# Editing a nanobody against the SUMO ligase NSE2

The surface in question is a helix and its neighbouring loops on NSE2, an E3 SUMO-protein ligase from placental mammals. The binder is a nanobody of 122 residues. Nothing here is measured in a lab: every structure and outcome comes from computation.

Target sequence, possibly one domain of the protein: MIVTQSQTNFICPITQLEMKKPVKNKVCGHTYEEEAIVRMIESKHRRRKKACCPKIGCSHTDVKMSDLVQDEALRRAIESHNKKRNRHSE

Starting nanobody: QVQLQESGGGLVQAGGSLRLSCAASGNLDSNSATGWYRQAPGKEREFVAGISRRGRTNYADSVKGRFTISRDNAKNTVYLQMNSLKPEDTAVYYCAVQEFGVPVREEAADYWGQGTQVTVSS

Predicted starting complex, target first:
């Protein structure tokens, strides 16, 4: 039985929009829209603050550029979902 | 750059209601979110509720079903409707904004209000 994929898995916790270029944090395993997490990290560092992982419930308090990797599997899953969704819009 | 002004605190009897407001001035990122926090005497400040610019809400377990967070984007104001108030809800309530998502952790907040006292009597 396939667990129903929640559209929440496709939603960036920063933008609240479906991700186009998801990146995964190797430390906590959470994913974000690349542009959004990069802007967040840069903004926090300009203020001499650490960037806490924006995923609700995550305890990781020091998200770094070097910990981010492209999540191609998730990107392809989102693209596949969007192609199927075109036939089911209301 | 961004200033937050809270209002609506006060004294209320248990079982009563209050509505807090947090008005923001200045330019906010479209990904910003507003949270309410509270600090009772002798306790750490704790998350109460948050709302994103797109309306997604989050609540602490202790307030679910009693408190409702909402926003009026035209007025750049976030509200916290507090119903069925209990003496345990007595605290200074702070609003805070994070430019990049709801700041459940207070360390993530970028801007803070001055706080407004809420006192719930027996």
């Amino acid at each position: 039985m396939i667990v129903t994929q929640s559209q929440t898995n496709f939603i960036c916790p920063i933008t609240q929009l479906e991700m186009k270029k998801p990146v995964k944090n190797k430390v906590c395993g959470h994913t974000y829209e690349e542009e959004a997490i990069v802007r967040m990290i840069e903004s926090k560092h300009r203020r001499r603050k650490k960037a806490c992982c924006p995923k609700i419930g995550c305890s990781h308090t020091d998200v770094k550029m070097s910990d981010l990797v492209q999540d191609e599997a998730l990107r392809r899953a989102i693209e596949s979902h969007n192609k199927k969704r075109n036939r089911h819009s209301e | 750059q961004v200033q937050l002004q809270e209002s609506g605190g006060g004294l209320v009897q248990a079982g009563g209601s209050l509505r807090l407001s947090c008005a923001a001035s200045g330019n906010l990122d479209s990904n910003s979110a507003t949270g309410w926090y509270r600090q009772a005497p002798g306790k750490e400040r704790e998350f109460v509720a948050g709302i994103s610019r797109r309306g997604r809400t989050n609540y602490a377990d202790s307030v679910k079903g009693r408190f409702t967070i909402s926003r009026d984007n035209a007025k750049n104001t976030v509200y916290l409707q507090m119903n069925s108030l209990k003496p345990e809800d007595t605290a200074v309530y702070y609003c805070a904004v994070q430019e990049f998502g709801v700041p459940v952790r207070e360390e993530a907040a970028d801007y803070w209000g001055q706080g407004t006292q809420v006192t719930v009597s027996s």

Numbering runs sequentially along each chain and follows no antibody scheme. All edits are in the nanobody's binding loops, CDR1 to CDR3. Each variant is built on and compared with the baseline, the best design so far. The first baseline is the starting nanobody, which has no reliable modelled position on the target.

## Asp29Trp + Arg54Gly + Arg56Lys

Q: Asp29 in CDR1 and Arg54 and Arg56 in CDR2 have no known partners. After these edits, is the nanobody predicted to attach better?

A: No, less well. It still finds no dependable placement, so contacts cannot explain the drop. The baseline stays.

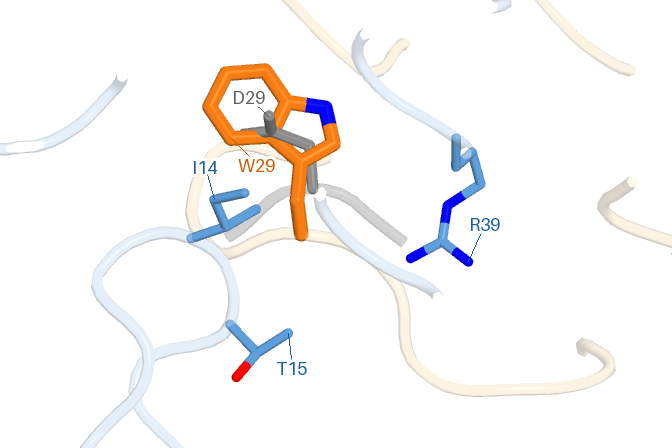
Asp29Trp near target Ile14, Thr15 and Arg39, with the old binder laid onto the new pose; close-ups show old side chains gray, new ones orange and target residues blue. In every panel, a dashed line is a polar contact in that particular model; some don't hold up in repeat predictions, and the text doesn't count them.

## Arg54Leu + Arg56Tyr + Ala108Asp + Asp110Tyr

Q: These edits remove two positive charges from CDR2 and shift a negative one within CDR3, all at positions without established contacts. Should I prioritize this variant?

A: No, predicted binding falls. Its placement remains uncertain, leaving no structural explanation.

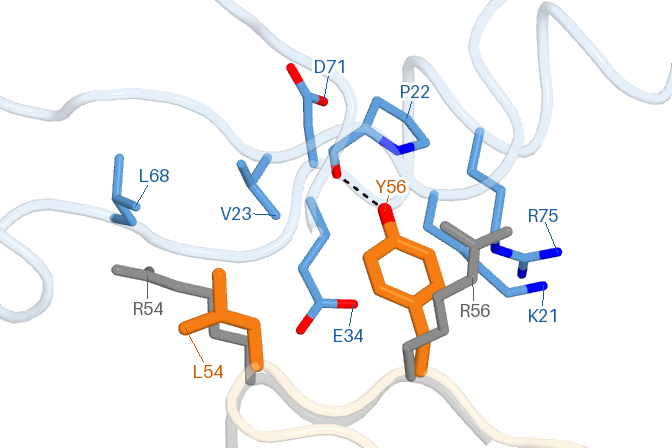
Arg56Tyr and Arg54Leu with target residues including Glu34, Asp71 and Arg75, the old binder laid onto the new pose.

## Asn31Gln + Arg105Leu + Ala109Leu

Q: Asn31 in CDR1 lengthens, and two CDR3 residues become leucine. None has a known partner. Is this variant expected to bind worse than the baseline?

A: Yes, worse. The added hydrophobic surface brings no trustworthy pose, and the edits are dropped.

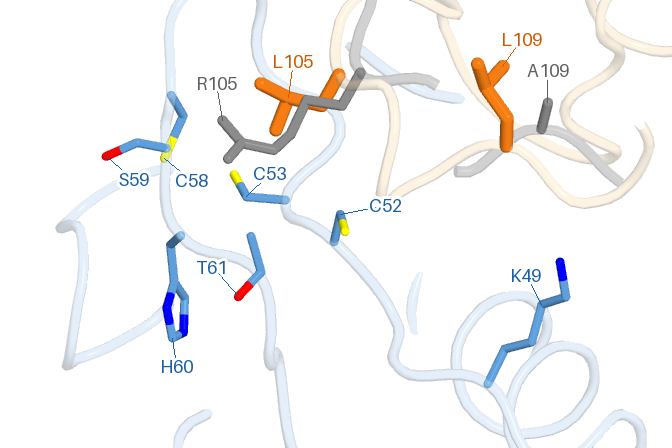
Arg105Leu and Ala109Leu with target residues including Lys49, Cys52 and Cys53.

## Asp29Phe + Gly101Glu + Asp110Ser

Q: Two aspartates go and a CDR3 glycine becomes acidic, again with no contacts to go by. Does the modelled attachment improve?

A: No, it weakens. With neither complex clearly resolved, the cause is unknown.

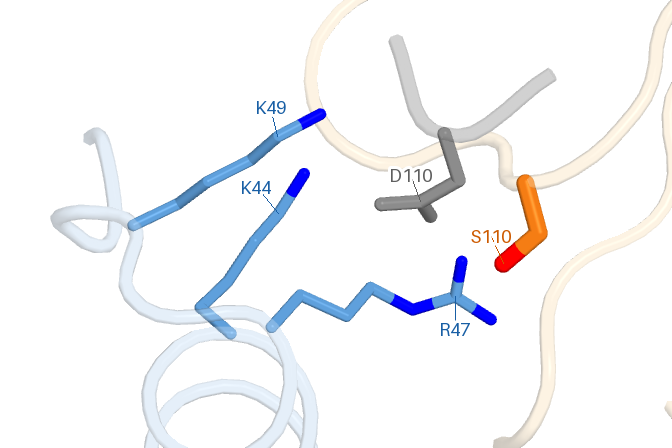
Asp110Ser with target Lys44, Arg47 and Lys49.

## Asp29Arg + Arg54Tyr + Phe100Val

Q: This reverses a CDR1 charge, puts a ring in CDR2 and removes one from CDR3, where no partners are established. Is it worth prioritizing?

A: No, computed binding falls. There is no firm pose to interpret, and the starting design remains the baseline.

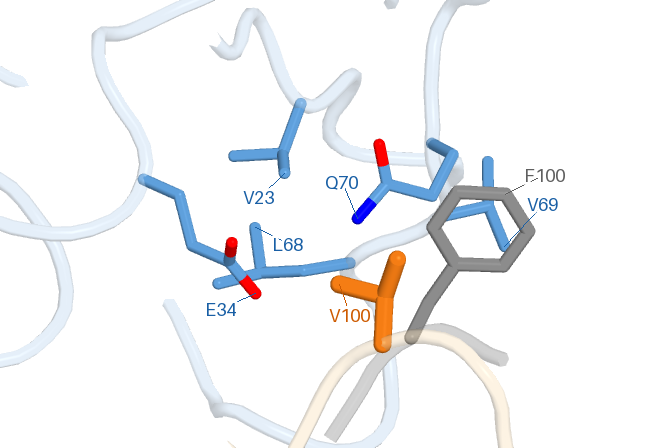
Phe100Val with target residues including Val23, Leu68 and Val69, the old binder laid onto the new pose.

## Arg53Ser + Asn58Ile + Pro103Leu

Q: Arg53 and Asn58 in CDR2 and Pro103 in CDR3 have no assigned contacts. Should we expect this variant to bind worse?

A: No, it is predicted to bind better, and a credible pose appears. Ser53 hydrogen-bonds to target Gln16 and Leu103 rests against target Ile56, while Ile58 makes no lasting contact. A small hydroxyl may fit beside Gln16 better than a long arginine, and losing proline may free CDR3, but the effects cannot be separated. This becomes the baseline.

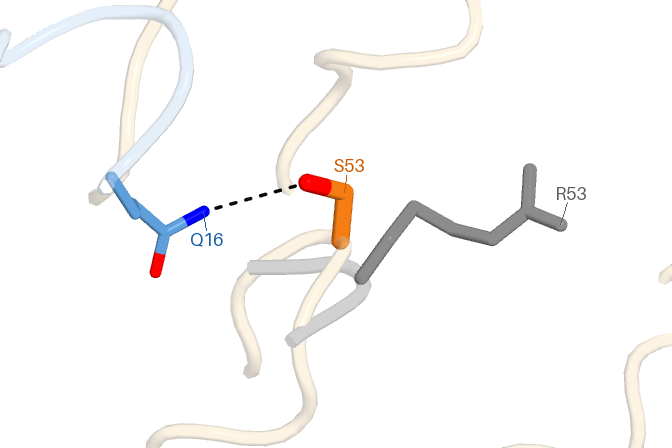
Arg53Ser with target Gln16.

## Leu28Ile + Ile58Asn + Val102Thr + Leu103Glu

Q: Leu28 in CDR1 and Ile58 have no steady partners. In CDR3, Val102 lies against target Gln16 and Ile56, and Leu103 against Ile56. Is attachment predicted to improve?

A: Yes, it improves. Thr102 keeps only Gln16, Glu103 still meets Ile56, and the nanobody's Asp110 now leans on target Arg47. Ile28 and the restored Asn58 make no steady contact. More polar side chains may suit this edge of the site, though no edit is isolated. All four carry forward.

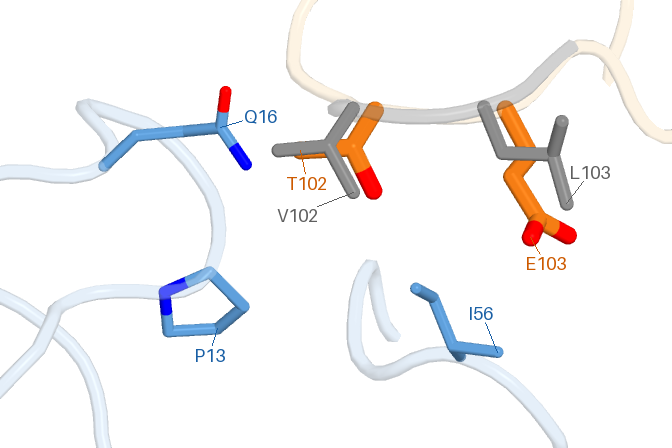
Val102Thr and Leu103Glu with target Pro13, Gln16 and Ile56.

## Ser30Ile + Ala33Phe + Glu103Leu + Ala108Phe

Q: Ser30 and Ala33 in CDR1 hold no steady contact, while Glu103 touches target Ile56 and Ala108 touches target Cys52. Should I prioritize these hydrophobic replacements?

A: No, predicted binding falls sharply. Phe108 still meets Cys52 and Ile30 grazes target Arg39, but Phe33 and Leu103 find no stable partner. Elsewhere, Thr102 loses Gln16, and the nanobody's Arg105 loses its hydrogen bonds to the backbone of target Cys53 and Cys58. The added bulk may displace CDR3. The baseline stays.

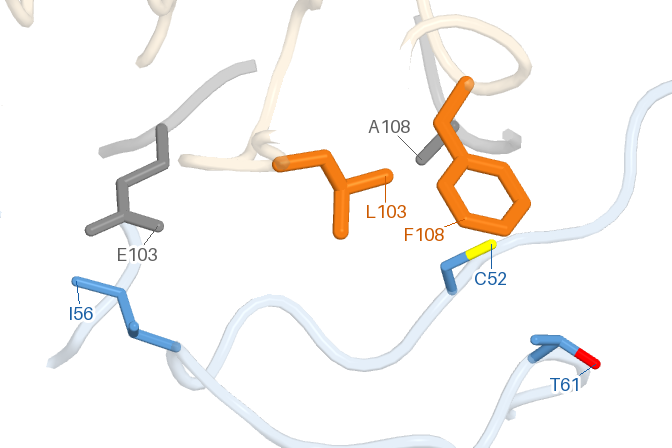
Ala108Phe and Glu103Leu with target Cys52, Ile56 and Thr61.

## Phe100Leu + Gly101Asp + Arg105Lys

Q: In CDR3, Phe100 nestles against target Ile14, Arg39, Met40 and Ser43. Gly101 brushes target Pro13, and Arg105 bonds to the backbone of target Cys53 and Cys58. Is this variant expected to bind worse?

A: Yes, far worse, and the pose is no longer reliable. The conservative-looking swaps may be costly: leucine lacks the flat ring, and lysine keeps the charge without arginine's spread of hydrogen-bond donors. Asp101 could also contribute.

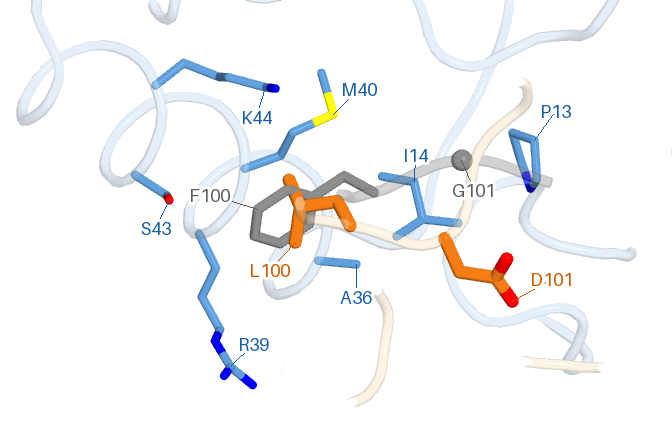
Phe100Leu and Gly101Asp with target residues including Pro13, Ile14, Arg39 and Met40.

## Ser52Asp + Arg54Ile + Tyr111Phe

Q: In CDR2, Ser52 hydrogen-bonds to target Gln16, and Arg54 lies along Gln16 and Leu17. Tyr111 in CDR3 rests on target Arg47. Does the nanobody attach better in the prediction?

A: No, less well. Asp52 keeps the hydrogen bond and Phe111 keeps Arg47, but Ile54 reaches only Gln16, and Asp110 no longer packs against Arg47. These lost contacts may account for the decline. The edits are dropped.

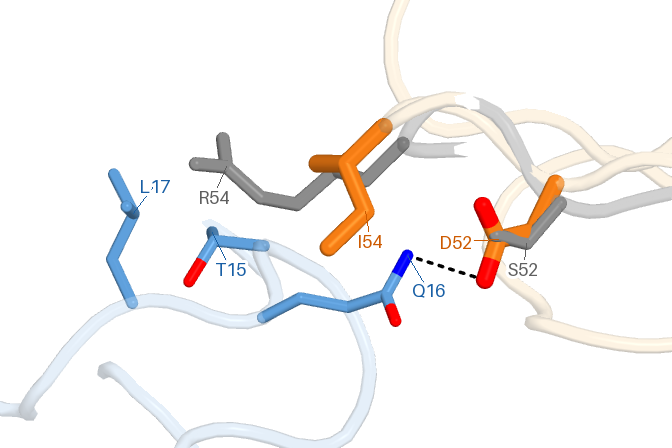
Arg54Ile and Ser52Asp with target Thr15, Gln16 and Leu17.

## Glu99Gln + Phe100Leu + Gly101Met

Q: Glu99 in CDR3 forms a salt bridge with target Arg47, Phe100 sits between target Ile14 and the helix, and Gly101 skims Pro13. Should this variant get priority?

A: No, computed binding drops steeply and the placement becomes uncertain. Glutamine cannot form a salt bridge, and the ring is gone again. Either loss, or methionine's bulk, could be responsible.

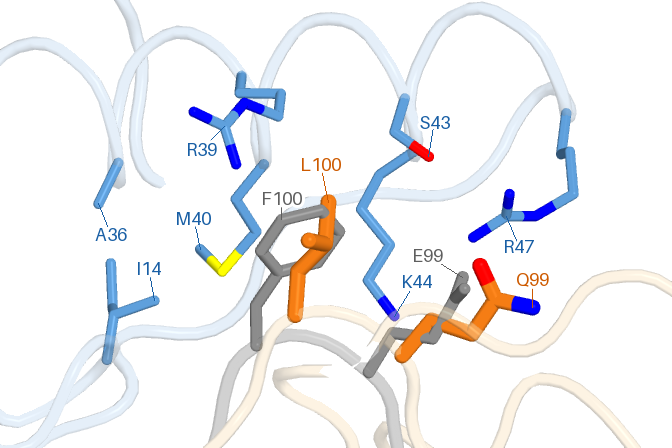
Phe100Leu and Glu99Gln with target residues including Ile14, Met40 and Arg47.

## Asn31Tyr + Phe100Asp + Arg105Trp

Q: Asn31 touches target Ile14 and Thr15, Phe100 covers Ile14 and Met40 among others, and Arg105 bonds to the target backbone. Is weaker binding predicted?

A: Yes, much weaker, with no dependable pose. Aspartate would put a charge against largely nonpolar surface, and tryptophan is unlikely to reproduce arginine's hydrogen bonds. The part played by Tyr31 is unknown.

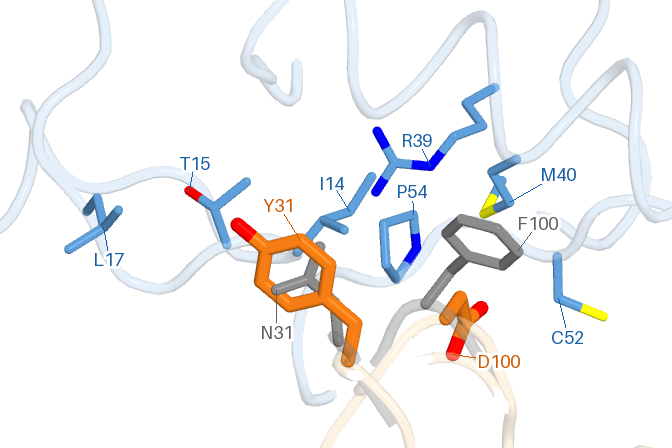
Phe100Asp and Asn31Tyr with target residues including Ile14, Thr15 and Met40, the variant laid onto the earlier design's pose.

## Asp29Ser + Phe100Ile + Gly101Pro

Q: Asp29 forms a salt bridge with target Arg39, which Phe100 also touches, and Gly101 lies lightly against target Pro13. Is the modelled attachment better after these edits?

A: No, it is far poorer, and the pose is lost. Serine gives up the charge pair, branched isoleucine may fit badly in the ring's place, and proline restricts the backbone. Any of these could matter. The baseline stays.

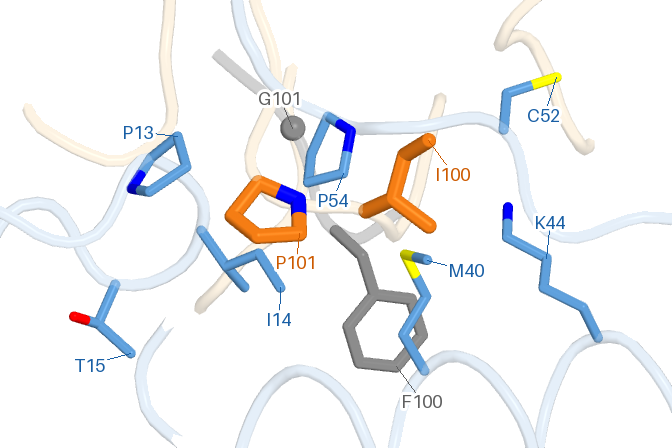
Phe100Ile and Gly101Pro with target residues including Pro13, Ile14 and Met40, the variant laid onto the earlier design's pose.

## Gln98Glu + Gly101Val + Glu103Ser

Q: In CDR3, Gln98 has no steady partner, Gly101 only brushes target Pro13, and Glu103 touches target Ile56. Should I prioritize this variant?

A: Yes, predicted binding rises. Val101 packs against target Pro54, and Glu98 just reaches target Lys44. Ser103 makes no lasting contact, and Arg105 lets go of Cys58, now bonding to the backbone of target Cys52 and Cys53. Valine may add useful nonpolar contact while glutamate complements the basic helix, though the credit cannot be divided. This becomes the baseline.

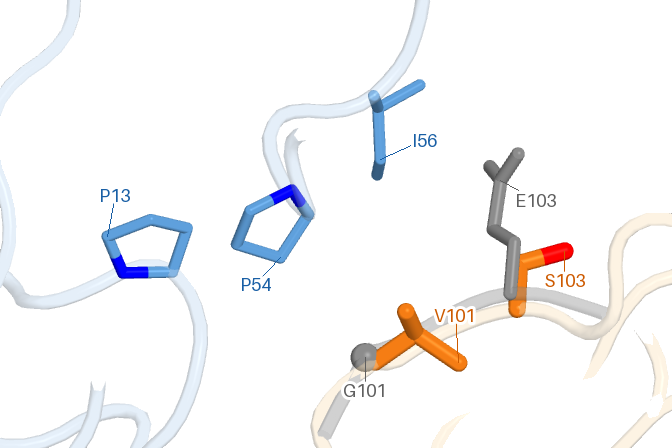
Gly101Val and Glu103Ser with target Pro13, Pro54 and Ile56.

## Phe100Trp + Asp110Leu + Tyr111Trp

Q: Phe100 retains its contacts, Asp110 forms salt bridges with target Lys44, Arg47 and Lys49, and Tyr111 hydrogen-bonds to Arg47. Should we expect this variant to bind worse?

A: Yes, the prediction is far worse, without a settled pose. Leucine cannot pair with the basic cluster, and the tryptophans may be too large. This does not show whether Trp100 alone would be tolerated.

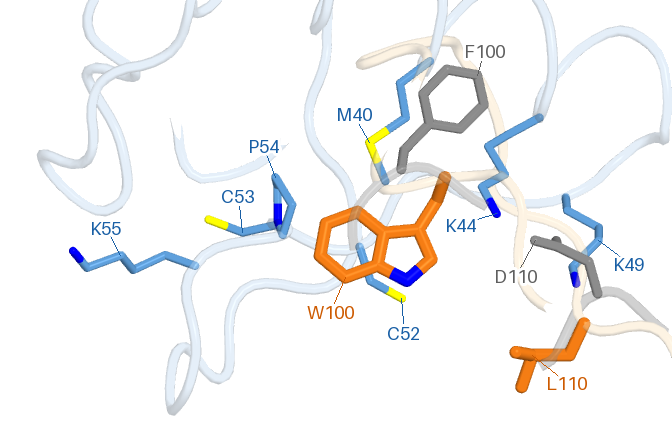
Phe100Trp and Asp110Leu with target residues including Met40, Lys44 and Lys49, the variant laid onto the earlier design's pose.

## Asn31Leu + Arg54Asn + Arg105Ile

Q: Asn31 touches target Ile14, Arg54 touches target Gln16, and Arg105 bonds to the backbone of target Cys52 and Cys53. Is attachment predicted to improve?

A: No, it weakens greatly and the pose becomes unreliable, even with Phe100 intact. Isoleucine's side chain cannot donate hydrogen bonds, a plausible cause, although the other edits may share the blame.

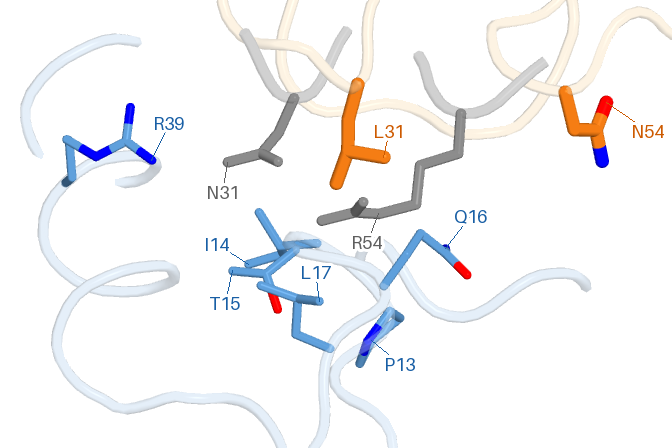
Asn31Leu and Arg54Asn with target residues including Ile14, Gln16 and Leu17.

## Asn31Val + Ser53His + Phe100Ser

Q: Asn31 rests on target Ile14, Ser53 hydrogen-bonds to target Gln16, and Phe100 spans Ile14 and the helix. Does this variant deserve priority?

A: No, computed binding falls a long way, and no firm placement remains. Serine would leave the ring's space largely empty, and histidine may crowd Gln16. The baseline stays.

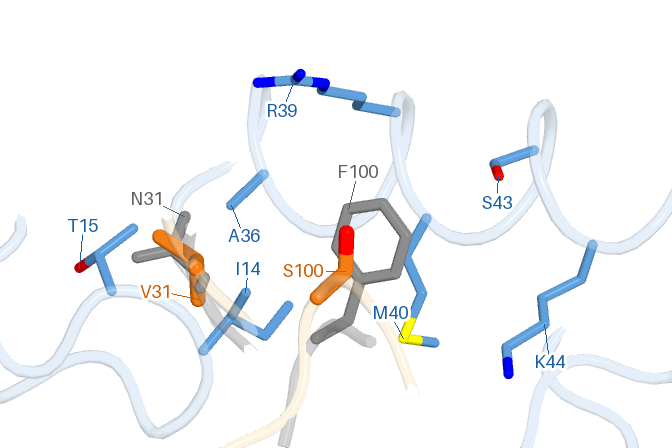
Phe100Ser and Asn31Val with target residues including Ile14, Arg39, Met40 and Ser43.

## The resulting design

The best design differs from the start by Leu28Ile + Arg53Ser + Gln98Glu + Gly101Val + Val102Thr + Pro103Ser. It is predicted to bind far better than the start, with moderate confidence in the interface.

Final nanobody: QVQLQESGGGLVQAGGSLRLSCAASGNIDSNSATGWYRQAPGKEREFVAGISSRGRTNYADSVKGRFTISRDNAKNTVYLQMNSLKPEDTAVYYCAVEEFVTSVREEAADYWGQGTQVTVSS

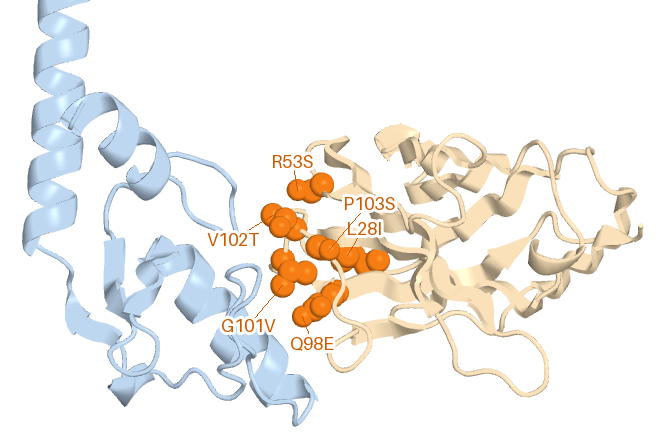
The whole final complex, with the target pale blue, the binder pale orange and side chains that differ from the start as orange spheres.

## What this target wants from a binder

The predictions favor an interface carried mainly by CDR3, with Phe100 against target Ile14, Arg39, Met40 and Ser43, and Arg105 donating hydrogen bonds to the backbone of target Cys52 and Cys53. Every variant replacing either fares worse, although always alongside other edits.

They also favor acidic side chains facing the target's positive charges: Asp29 at Arg39, Glu99 at Arg47, and Asp110 at Lys44, Arg47 and Lys49. Tyr111 adds a hydrogen bond to Arg47, and the backbone of Ala109 adds one to Lys49.

Around the target's loops, the favored design has compact Val101 on Pro54, Asn31 on Ile14, and small, polar Ser53 and Thr102 joining Arg54 at Gln16. Position 103 needs no steady contact. The predictions argue against removing the paired acids, trusting look-alike swaps at 100 and 105, or adding several bulky hydrophobic residues at once.